Student: How does an antibody hold a patch that is greasy in one place and crowded with positive charge right beside it? The target is the glutaredoxin domain-containing protein from Actinomycetota, and these are the two starting points.

Target sequence: MAGEIVVYTRPGCPFCFMLRRGLRKRKIRFTEVNIWEDPAAAAAVRAVADGNETVPTVHVAGQWLVNPKAAKVAELAAA

Starting antibody, heavy-chain and light-chain variable domains: VH: EVQLVESGGGLVQPGGSLRLSCAASGFTLSNYLIHWVRQAPGKGLEWVAATLVKKGFITYADSVKGRFTISADTSKNTAYLQMNSLRAEDTAVYYCARDDQELGDGFYYWGQGTLVTVSS VL: DIQMTQSPSSLSASVGDRVTITCRASQSILNDLAWYQQKPGKAPKLLIYSASNLASGVPSRFSGSRSGTDFTLTISSLQPEDFATYYCQQDDYIPTFGQGTKVEIK

In silico complex, binder last:
């Protein structure tokens, strides 16, 4: 149940780059989903980001985080 | 031996332009996240911009966004910081530094810095 | 952005003194904090990475620690070459630096 981390991204997103970098340097595995190529993923992001396609958006430990920092994602993954 | 050398600093009037270079040796610049950090005289360190050339990643601090542009010439193993619409508050020593994430957090390798003075 | 609040802004100390410098992060960064030493006219030099690990070639009198969002750099016995300005830096996101601590000879 807990353990899978899904990072919703788009091409050219600087915050997405920095989040993924922060997760990788902490050795945290995650799945990336490009919302520009996946309409269902874009809709899932809109549902949690006030109708916006805000990225990065992360699903971790049953929670949705809009534009989180890597340390927060890591804390929830460890819980 | 890993080295970074900044150049291109000088005296410029407000509203002017200047291009800084960060020449790398001992490693392939395009494979690493390269940061620009500045330090106003007698002041602290301020992050300015970063690039990872092979990924096309570029990001800027809000204070310089729209005025500064990063580019690179991979054949010369060099990154550039084009500074336009310069202001007095841009006066600083400009460093480039290599982000060495696989060895730990922080910047192990810095250039010696190049001074930019923006003054009437 | 993550704000780094560094204290004190300056201190005076004698050779042999124990010196402590602190940084507080505005939000959790786990261990993603570095400490740098800078002497006048020189680039910063990395001292500590990941909050507590000594960088290569750094003397063992330097140490770093973390308690939550509070980070401490300690110099156990100050040496003449340690009079410098010290900066903390987080790198969990866009890098940000503390404002610096100048360590001066008393």
């Amino acid at each position: 149940m807990a353990g899978e981390i899904v990072v919703y991204t788009r091409p050219g997103c600087p915050f997405c780059f920095m989040l993924r970098r922060g997760l990788r340097k902490r050795k945290i595995r995650f799945t990336e989903v490009n919302i520009w190529e996946d309409p269902a993923a874009a809709a899932a992001v809109r549902a949690v980001a006030d109708g916006n396609e805000t990225v990065p958006t992360v699903h971790v430990a049953g929670q949705w985080l809009v534009n989180p920092k890597a340390a927060k994602v890591a804390e929830l993954a460890a819980a | 031996e890993v080295q970074l050398v900044e150049s291109g600093g000088g005296l410029v009037q407000p509203g002017g332009s200047l291009r800084l270079s960060c020449a790398a040796s001992g490693f392939t610049l395009s494979n690493y996240l390269i940061h620009w950090v500045r330090q106003a005289p007698g002041k602290g360190l301020e992050w300015v911009a970063a690039t990872l050339v092979k990924k096309g990643f570029i990001t800027y601090a809000d204070s310089v966004k729209g005025r500064f542009t990063i580019s690179a010439d991979t054949s010369k193993n060099t990154a550039y910081l084009q500074m336009n619409s310069l202001r007095a508050e841009d006066t600083a020593v400009y460093y480039c530094a290599r982000d060495d994430q696989e060895l730990g957090d922080g910047f192990y390798y810095w250039g010696q810095g190049t001074l930019v003075t923006v003054s009437s | 952005d993550i704000q780094m609040t560094q204290s004190p802004s300056s201190l005076s100390a004698s050779v042999g003194d124990r010196v402590t410098i602190t940084c507080r992060a505005s939000q959790s960064i786990l261990n993603d904090l570095a400490w740098y030493q800078q002497k006048p006219g020189k680039a910063p030099k990395l001292l500590i990475y990941s909050a507590s690990n000594l960088a290569s070639g750094v003397p063992s009198r330097f140490s770093g620690s973390r308690s939550g969002t509070d980070f401490t750099l300690t110099i156990s016995s100050l040496q003449p070459e340690d009079f410098a300005t010290y900066y903390c830096q987080q790198d969990d996101y866009i890098p940000t630096f503390g404002q610096g601590t100048k360590v001066e000879i008393k």

Tutor: That mixture is the problem. The target's F17 and M18 want nonpolar partners, while R21, R24, K25 and R26 want negative charge, and a side chain that suits one group may waste the other. Every structure and every binding effect we discuss is computed, not measured. Residues are counted straight along each chain. The first template is the starting antibody, and each edit is compared with the best design so far.

Student: Take light-chain I29F, in CDR-L1. What does a larger, aromatic side chain do there?

Tutor: It is predicted to weaken binding by a large margin, so the template stays. I29 gives a backbone H-bond to the target's R26. F29 has no reliably modelled position, so the fate of that bond is unclear. Since the backbone makes the contact, the likelier trouble is the bulk of the ring disturbing the loop.

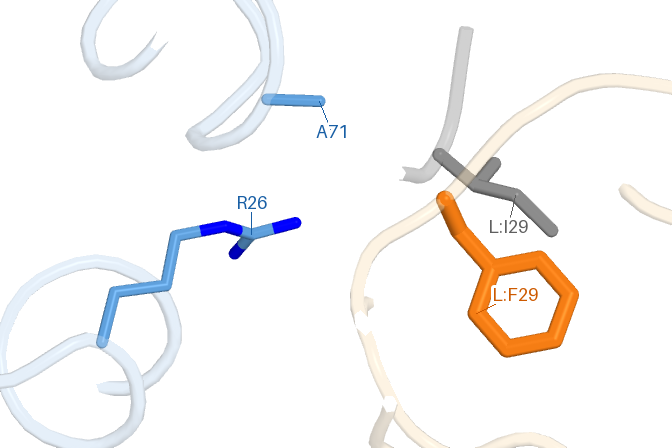
Light-chain I29F near the target's R26 and A71, with the old side chain in gray, the new one in orange and the target's residues in blue. Here and below, any dashes link polar atoms that lie close in one sampled model; a bond that most other predictions lack is treated as absent in the text.

Student: And light-chain D92H, in CDR-L3?

Tutor: Predicted affinity is lower, and the edit is dropped. D92 forms a salt bridge with the target's R26, and its side chain also H-bonds to the backbone of A71 and rests against that residue. The model does not settle where H92 goes. Histidine lacks aspartate's negative charge, which probably costs it the attraction to R26.

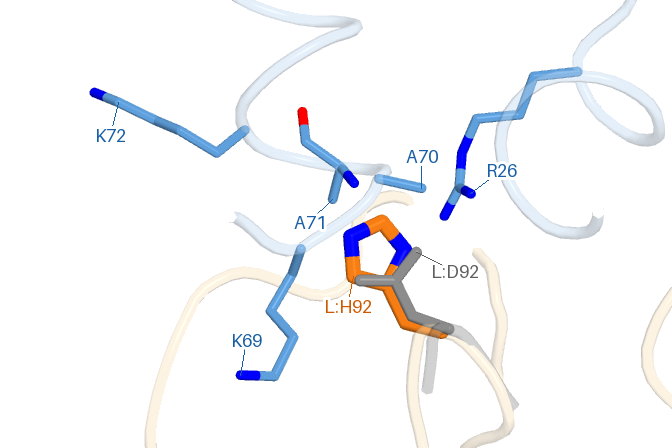
Light-chain D92H, laid onto the earlier design's pose, near the target's R26, K69, A70, A71 and K72.

Student: Now three edits together: heavy-chain L52I in CDR-H2, with light-chain D91E/D92S in CDR-L3.

Tutor: The trio scores far below the template in the predictions and is not kept. L52 covers the target's F17. D91 has salt bridges with R21 and K25 plus a backbone H-bond to K25, and D92 holds R26 and A71. None of the three replacements is placed with confidence. Losing the charge at position 92 may contribute, but the step cannot divide the blame.

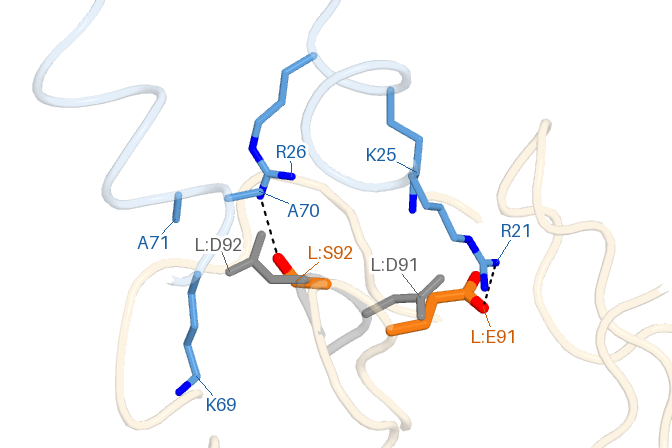
Light-chain D92S and D91E near the target's R21, K25, R26, K69, A70 and A71.

Student: Light-chain L30G strips a CDR-L1 residue of its side chain. Does that matter?

Tutor: It does: the edit is predicted to weaken binding, and L30 remains. That leucine lies against the target's A71 and the carbon chain of E75. Glycine has no side chain to cover them, which plausibly explains the drop, though the model is unsure of the new loop's position.

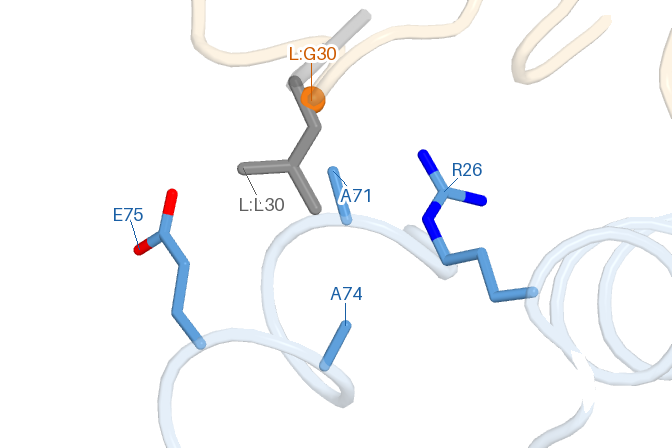
Light-chain L30G near the target's R26, A71, A74 and E75.

Student: What about light-chain Y93D, in CDR-L3, an aromatic ring exchanged for a small acid?

Tutor: This one scores below the template in the predictions, so Y93 stays. The tyrosine touches the target's F15, M18 and K69. Aspartate gives up the ring that covers F15 and M18, a likely cost. It could in principle attract K69, but its modelled position is too uncertain to show whether it does.

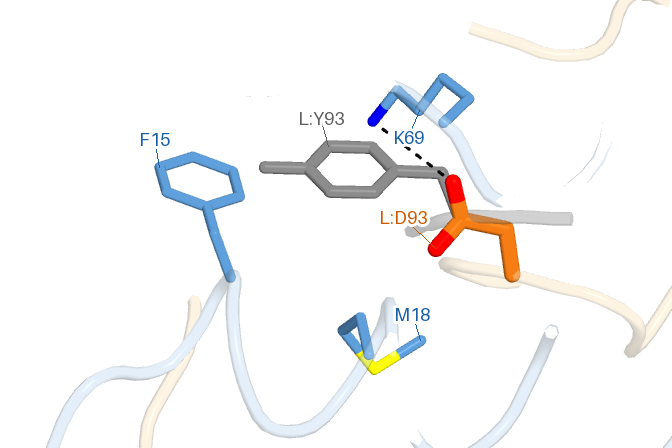
Light-chain Y93D near the target's F15, M18 and K69.

Student: Light-chain D91F goes the other way, acid to aromatic.

Tutor: Predicted affinity is lower again, and the template is unchanged. D91 pairs with both R21 and K25 on the target. Phenylalanine carries no charge to replace those salt bridges, the probable reason for the loss. Its own contacts cannot be read with confidence.

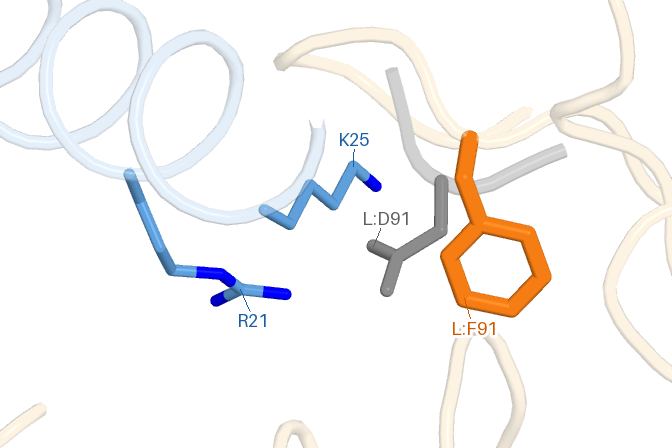
Light-chain D91F near the target's R21 and K25.

Student: Another trio: heavy-chain F57I in CDR-H2, with light-chain I29Y in CDR-L1 and Y93W in CDR-L3.

Tutor: Together they are predicted to weaken binding severely, and none is carried forward. F57 covers the target's P14, F17 and M18, I29 offers R26 its backbone H-bond, and Y93 touches F15, M18 and K69. The new side chains have no dependable positions. An aromatic at light-chain position 29 also fared badly alone, as I29F, so I29Y is a suspect, but this step doesn't isolate it.

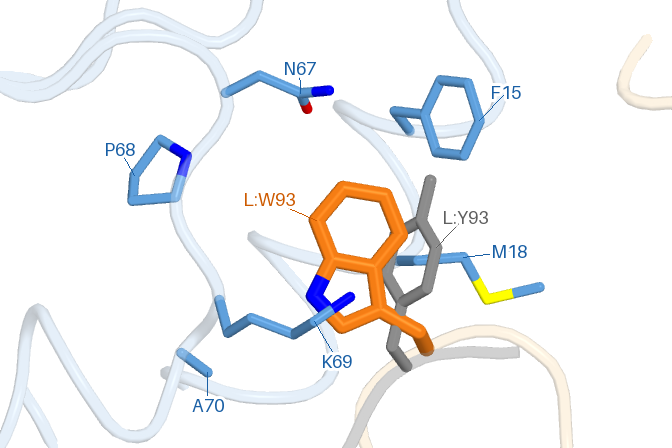
Light-chain Y93W near the target's F15, M18, N67, P68, K69 and A70.

Student: Next, heavy-chain D99W in CDR-H3, with light-chain D32E in CDR-L1 and D91E in CDR-L3. Two of these keep their charge.

Tutor: Even so, the set scores far below the template in the predictions and is rejected. D99 bridges to the target's R21, D32 to K25 and R26, and D91 to R21 and K25. Tryptophan removes one negative charge; glutamate keeps the charge but is longer. Either change could hurt, and with no trustworthy placement for the new residues, the culprit stays unknown.

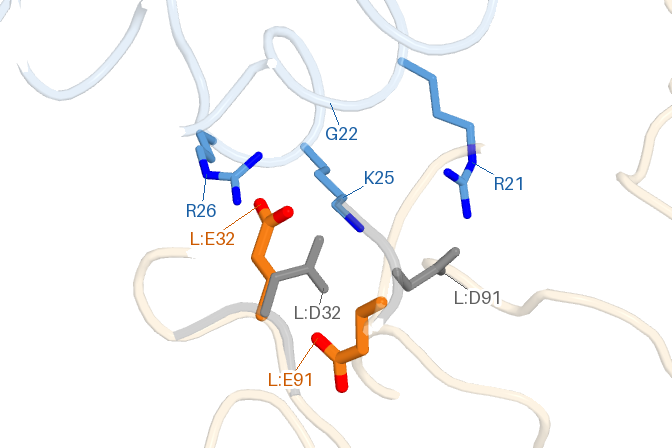
Light-chain D32E and D91E, laid onto the earlier design's pose, near the target's R21, G22, K25 and R26.

Student: Heavy-chain D105T removes an acid from CDR-H3. Is that as costly?

Tutor: No, predicted affinity is about the same, though without a gain the template keeps D105. The aspartate's salt bridge with the target's K25 shrinks to a marginal contact from T105. Light-chain D32 and D91 also pair with K25, which may cushion the loss. Light-chain D92 picks up a contact with A70.

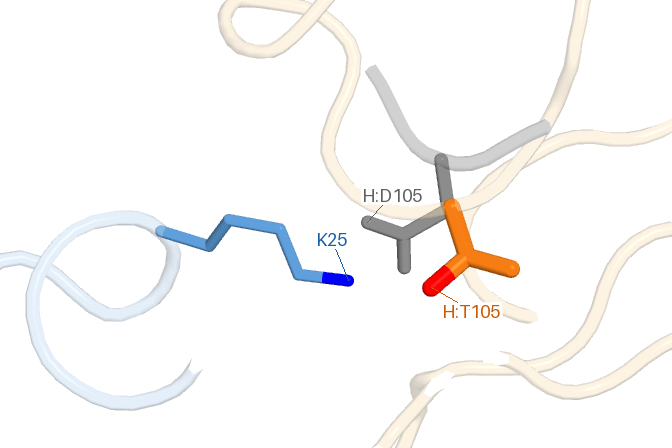
Heavy-chain D105T near the target's K25.

Student: Heavy-chain E102D, also in CDR-H3, only shortens an acid.

Tutor: It is predicted to strengthen binding, and D102 joins the template. E102 has no steady contact with the target, and D102 comes only marginally close to R24 and K25. Light-chain I94 now meets M18. Negative charge suits that basic pair, but E102 had it too, so these contacts don't really explain the gain.

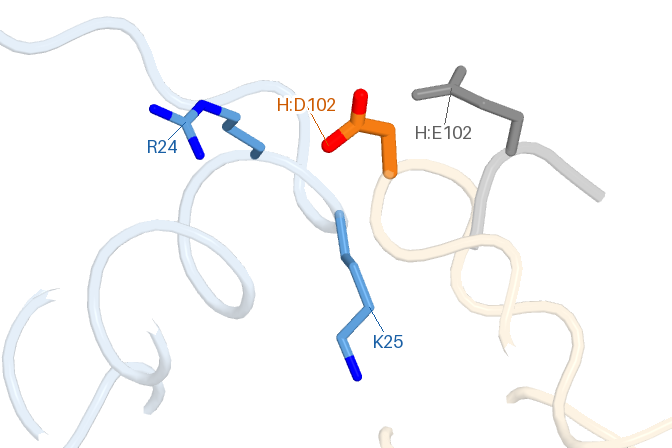
Heavy-chain E102D, with the old binder laid onto the new pose, near the target's R24 and K25.

Student: On that new template, three more: heavy-chain K55E in CDR-H2 and Q101E in CDR-H3, with light-chain Y93D in CDR-L3.

Tutor: The trio scores above the template in the predictions, and all three edits are kept. K55 had no steady contact, and E55 only grazes the target's F17 and R20. Q101 lay against R21; E101 forms a salt bridge with R24 and touches K25. Y93 exchanges its contacts with F15 and M18 for a salt bridge with K69. Some nonpolar contact is lost, as heavy-chain L33 leaves R21 and F57 leaves M18. Added negative charge facing a basic surface is a reasonable explanation, but it belongs to the group. Y93D alone, on the starting antibody, was predicted to be worse.

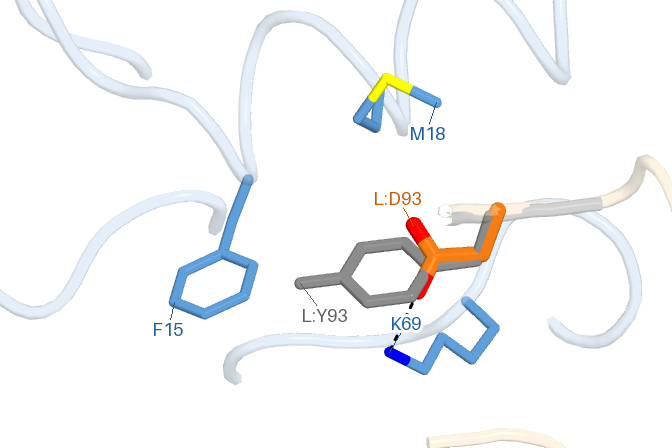
Light-chain Y93D near the target's F15, M18 and K69.

Student: Could light-chain D91W, in CDR-L3, do better with a bigger ring than phenylalanine's?

Tutor: Predicted affinity is much lower, and D91 stays. W91 does make contacts: it covers M18 and R21 and keeps a backbone H-bond to K25. But the salt bridges with R21 and K25 are gone, and nonpolar contact probably doesn't repay them. Elsewhere, heavy-chain E101 loses K25, and light-chain S28 and I29 lose their H-bonds to E75 and R26.

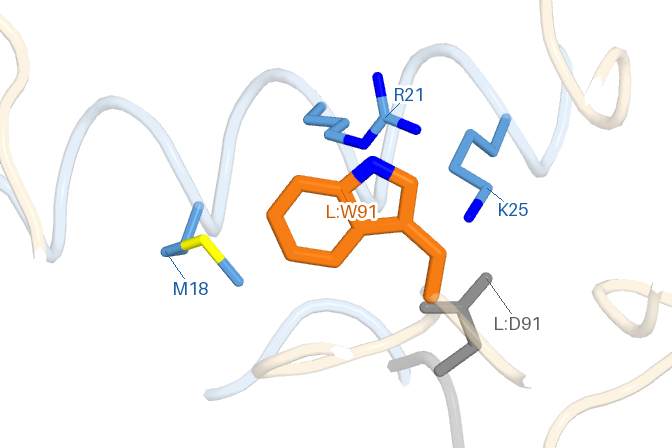
Light-chain D91W near the target's M18, R21 and K25.

Student: Heavy-chain F57W enlarges a ring in CDR-H2 that is already there.

Tutor: The edit is predicted to weaken binding, so F57 remains. On paper W57 gains: it keeps P14 and F17, reaches M18 again and adds an H-bond to P14's backbone. Against that, light-chain D91 loses its backbone H-bond to R21. The contact list doesn't account for the result; the extra bulk may carry a cost it doesn't show.

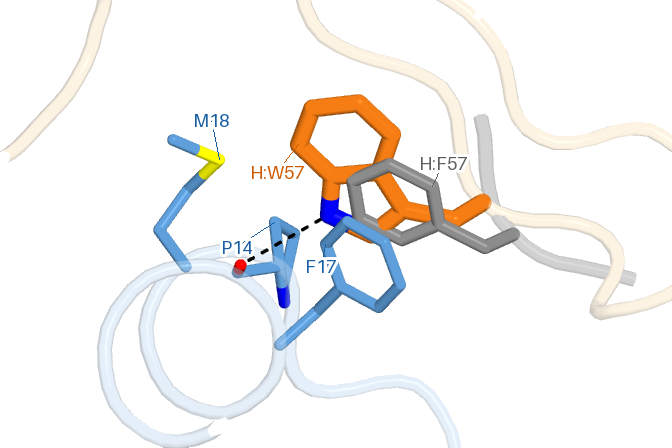
Heavy-chain F57W near the target's P14, F17 and M18.

Student: And heavy-chain D99K, reversing a charge in CDR-H3?

Tutor: It scores far below the template in the predictions and is discarded. D99 has a salt bridge with the target's R21; K99 is left with only a marginal contact. Two positive charges repel, the likely core of the problem. Heavy-chain E101 also loses R24 and K25, and new contacts by L33, E55 and F57 don't make up for it.

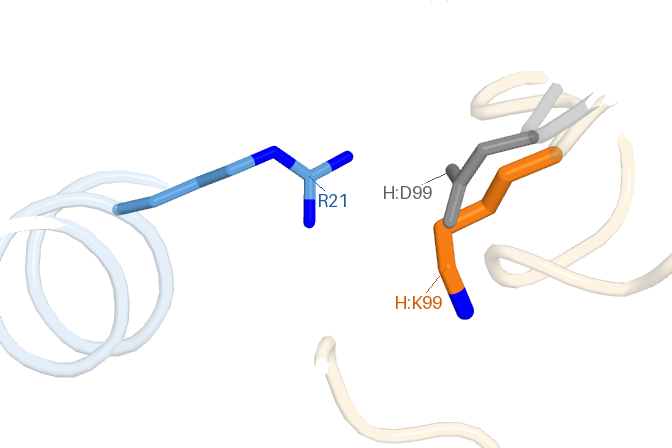
Heavy-chain D99K, with the old binder laid onto the new pose, near the target's R21.

Student: Heavy-chain G104Y puts a large side chain where CDR-H3 had none.

Tutor: Predicted affinity is higher, and Y104 enters the template. Yet G104 had no steady contact, and Y104 comes no more than marginally near the target's K25. The contacts don't explain this gain.

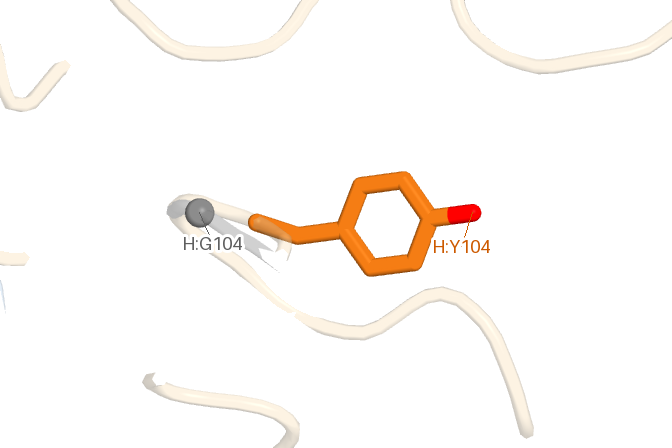
Heavy-chain G104Y, with no target residue close enough to be drawn.

Student: Light-chain S28F swaps a small polar residue in CDR-L1 for an aromatic one.

Tutor: That is predicted to weaken binding, and S28 is retained. S28 H-bonds to the target's E75. F28 lies against A71 and E75 instead, while light-chain I2 loses K69, I29 its H-bond to R26, and L30 its contact with R26. A bulky, nonpolar ring is probably a poor substitute for a small polar group beside an acid.

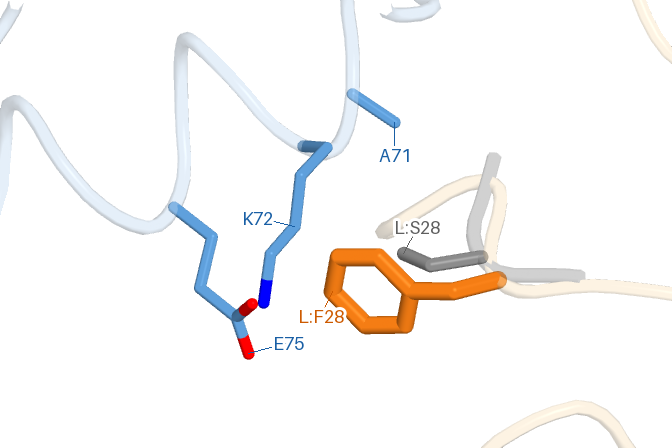
Light-chain S28F near the target's A71, K72 and E75.

Student: So which design finishes best, and what does it carry?

Tutor: The template with heavy-chain K55E/Q101E/E102D/G104Y and light-chain Y93D. It is predicted to bind far more strongly than the starting antibody; whether it really binds is unknown.

Final design, heavy-chain and light-chain variable domains: VH: EVQLVESGGGLVQPGGSLRLSCAASGFTLSNYLIHWVRQAPGKGLEWVAATLVKEGFITYADSVKGRFTISADTSKNTAYLQMNSLRAEDTAVYYCARDDEDLYDGFYYWGQGTLVTVSS VL: DIQMTQSPSSLSASVGDRVTITCRASQSILNDLAWYQQKPGKAPKLLIYSASNLASGVPSRFSGSRSGTDFTLTISSLQPEDFATYYCQQDDDIPTFGQGTKVEIK

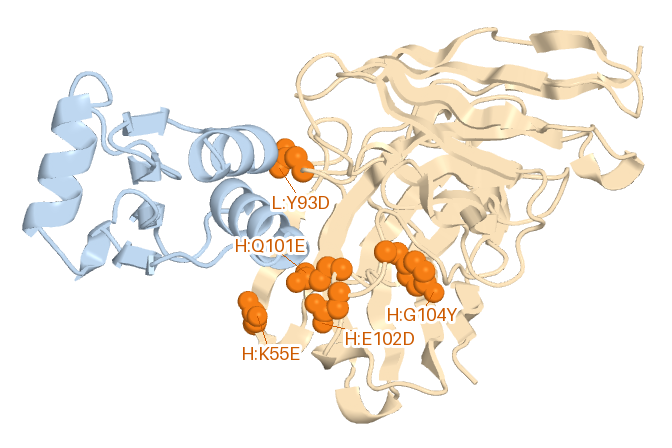
The whole final complex, with the target in pale blue, the binder in pale orange and the side chains that differ from the start as orange spheres.

Student: What does this target want from a binder, then?

Tutor: The predictions favor acids facing the basic helix. Light-chain D91 and D92 and heavy-chain D99 look most valuable: every replacement tried there scored lower, alone or in a group. Light-chain D32 makes similar salt bridges, but was changed only within a group. Heavy-chain D105 seems more replaceable, since threonine did about as well. E101 reaching R24 and light-chain D93 reaching K69 look useful in the final setting, though their separate shares are unknown.

For the greasy part, the predictions favor heavy-chain L33, L52 and F57 around F17, with F57 preferred to tryptophan. On the light-chain, they favor leucine over glycine at position 30, isoleucine over phenylalanine at 29, and a small polar serine at 28 beside E75.

What to avoid, on these predictions, is positive charge facing R21, aromatics in place of light-chain D91, and bulk in CDR-L1 at positions 28 and 29. And a side chain should be judged in its context: Y93D lowered predicted affinity alone, yet belonged to a trio that raised it on a later template.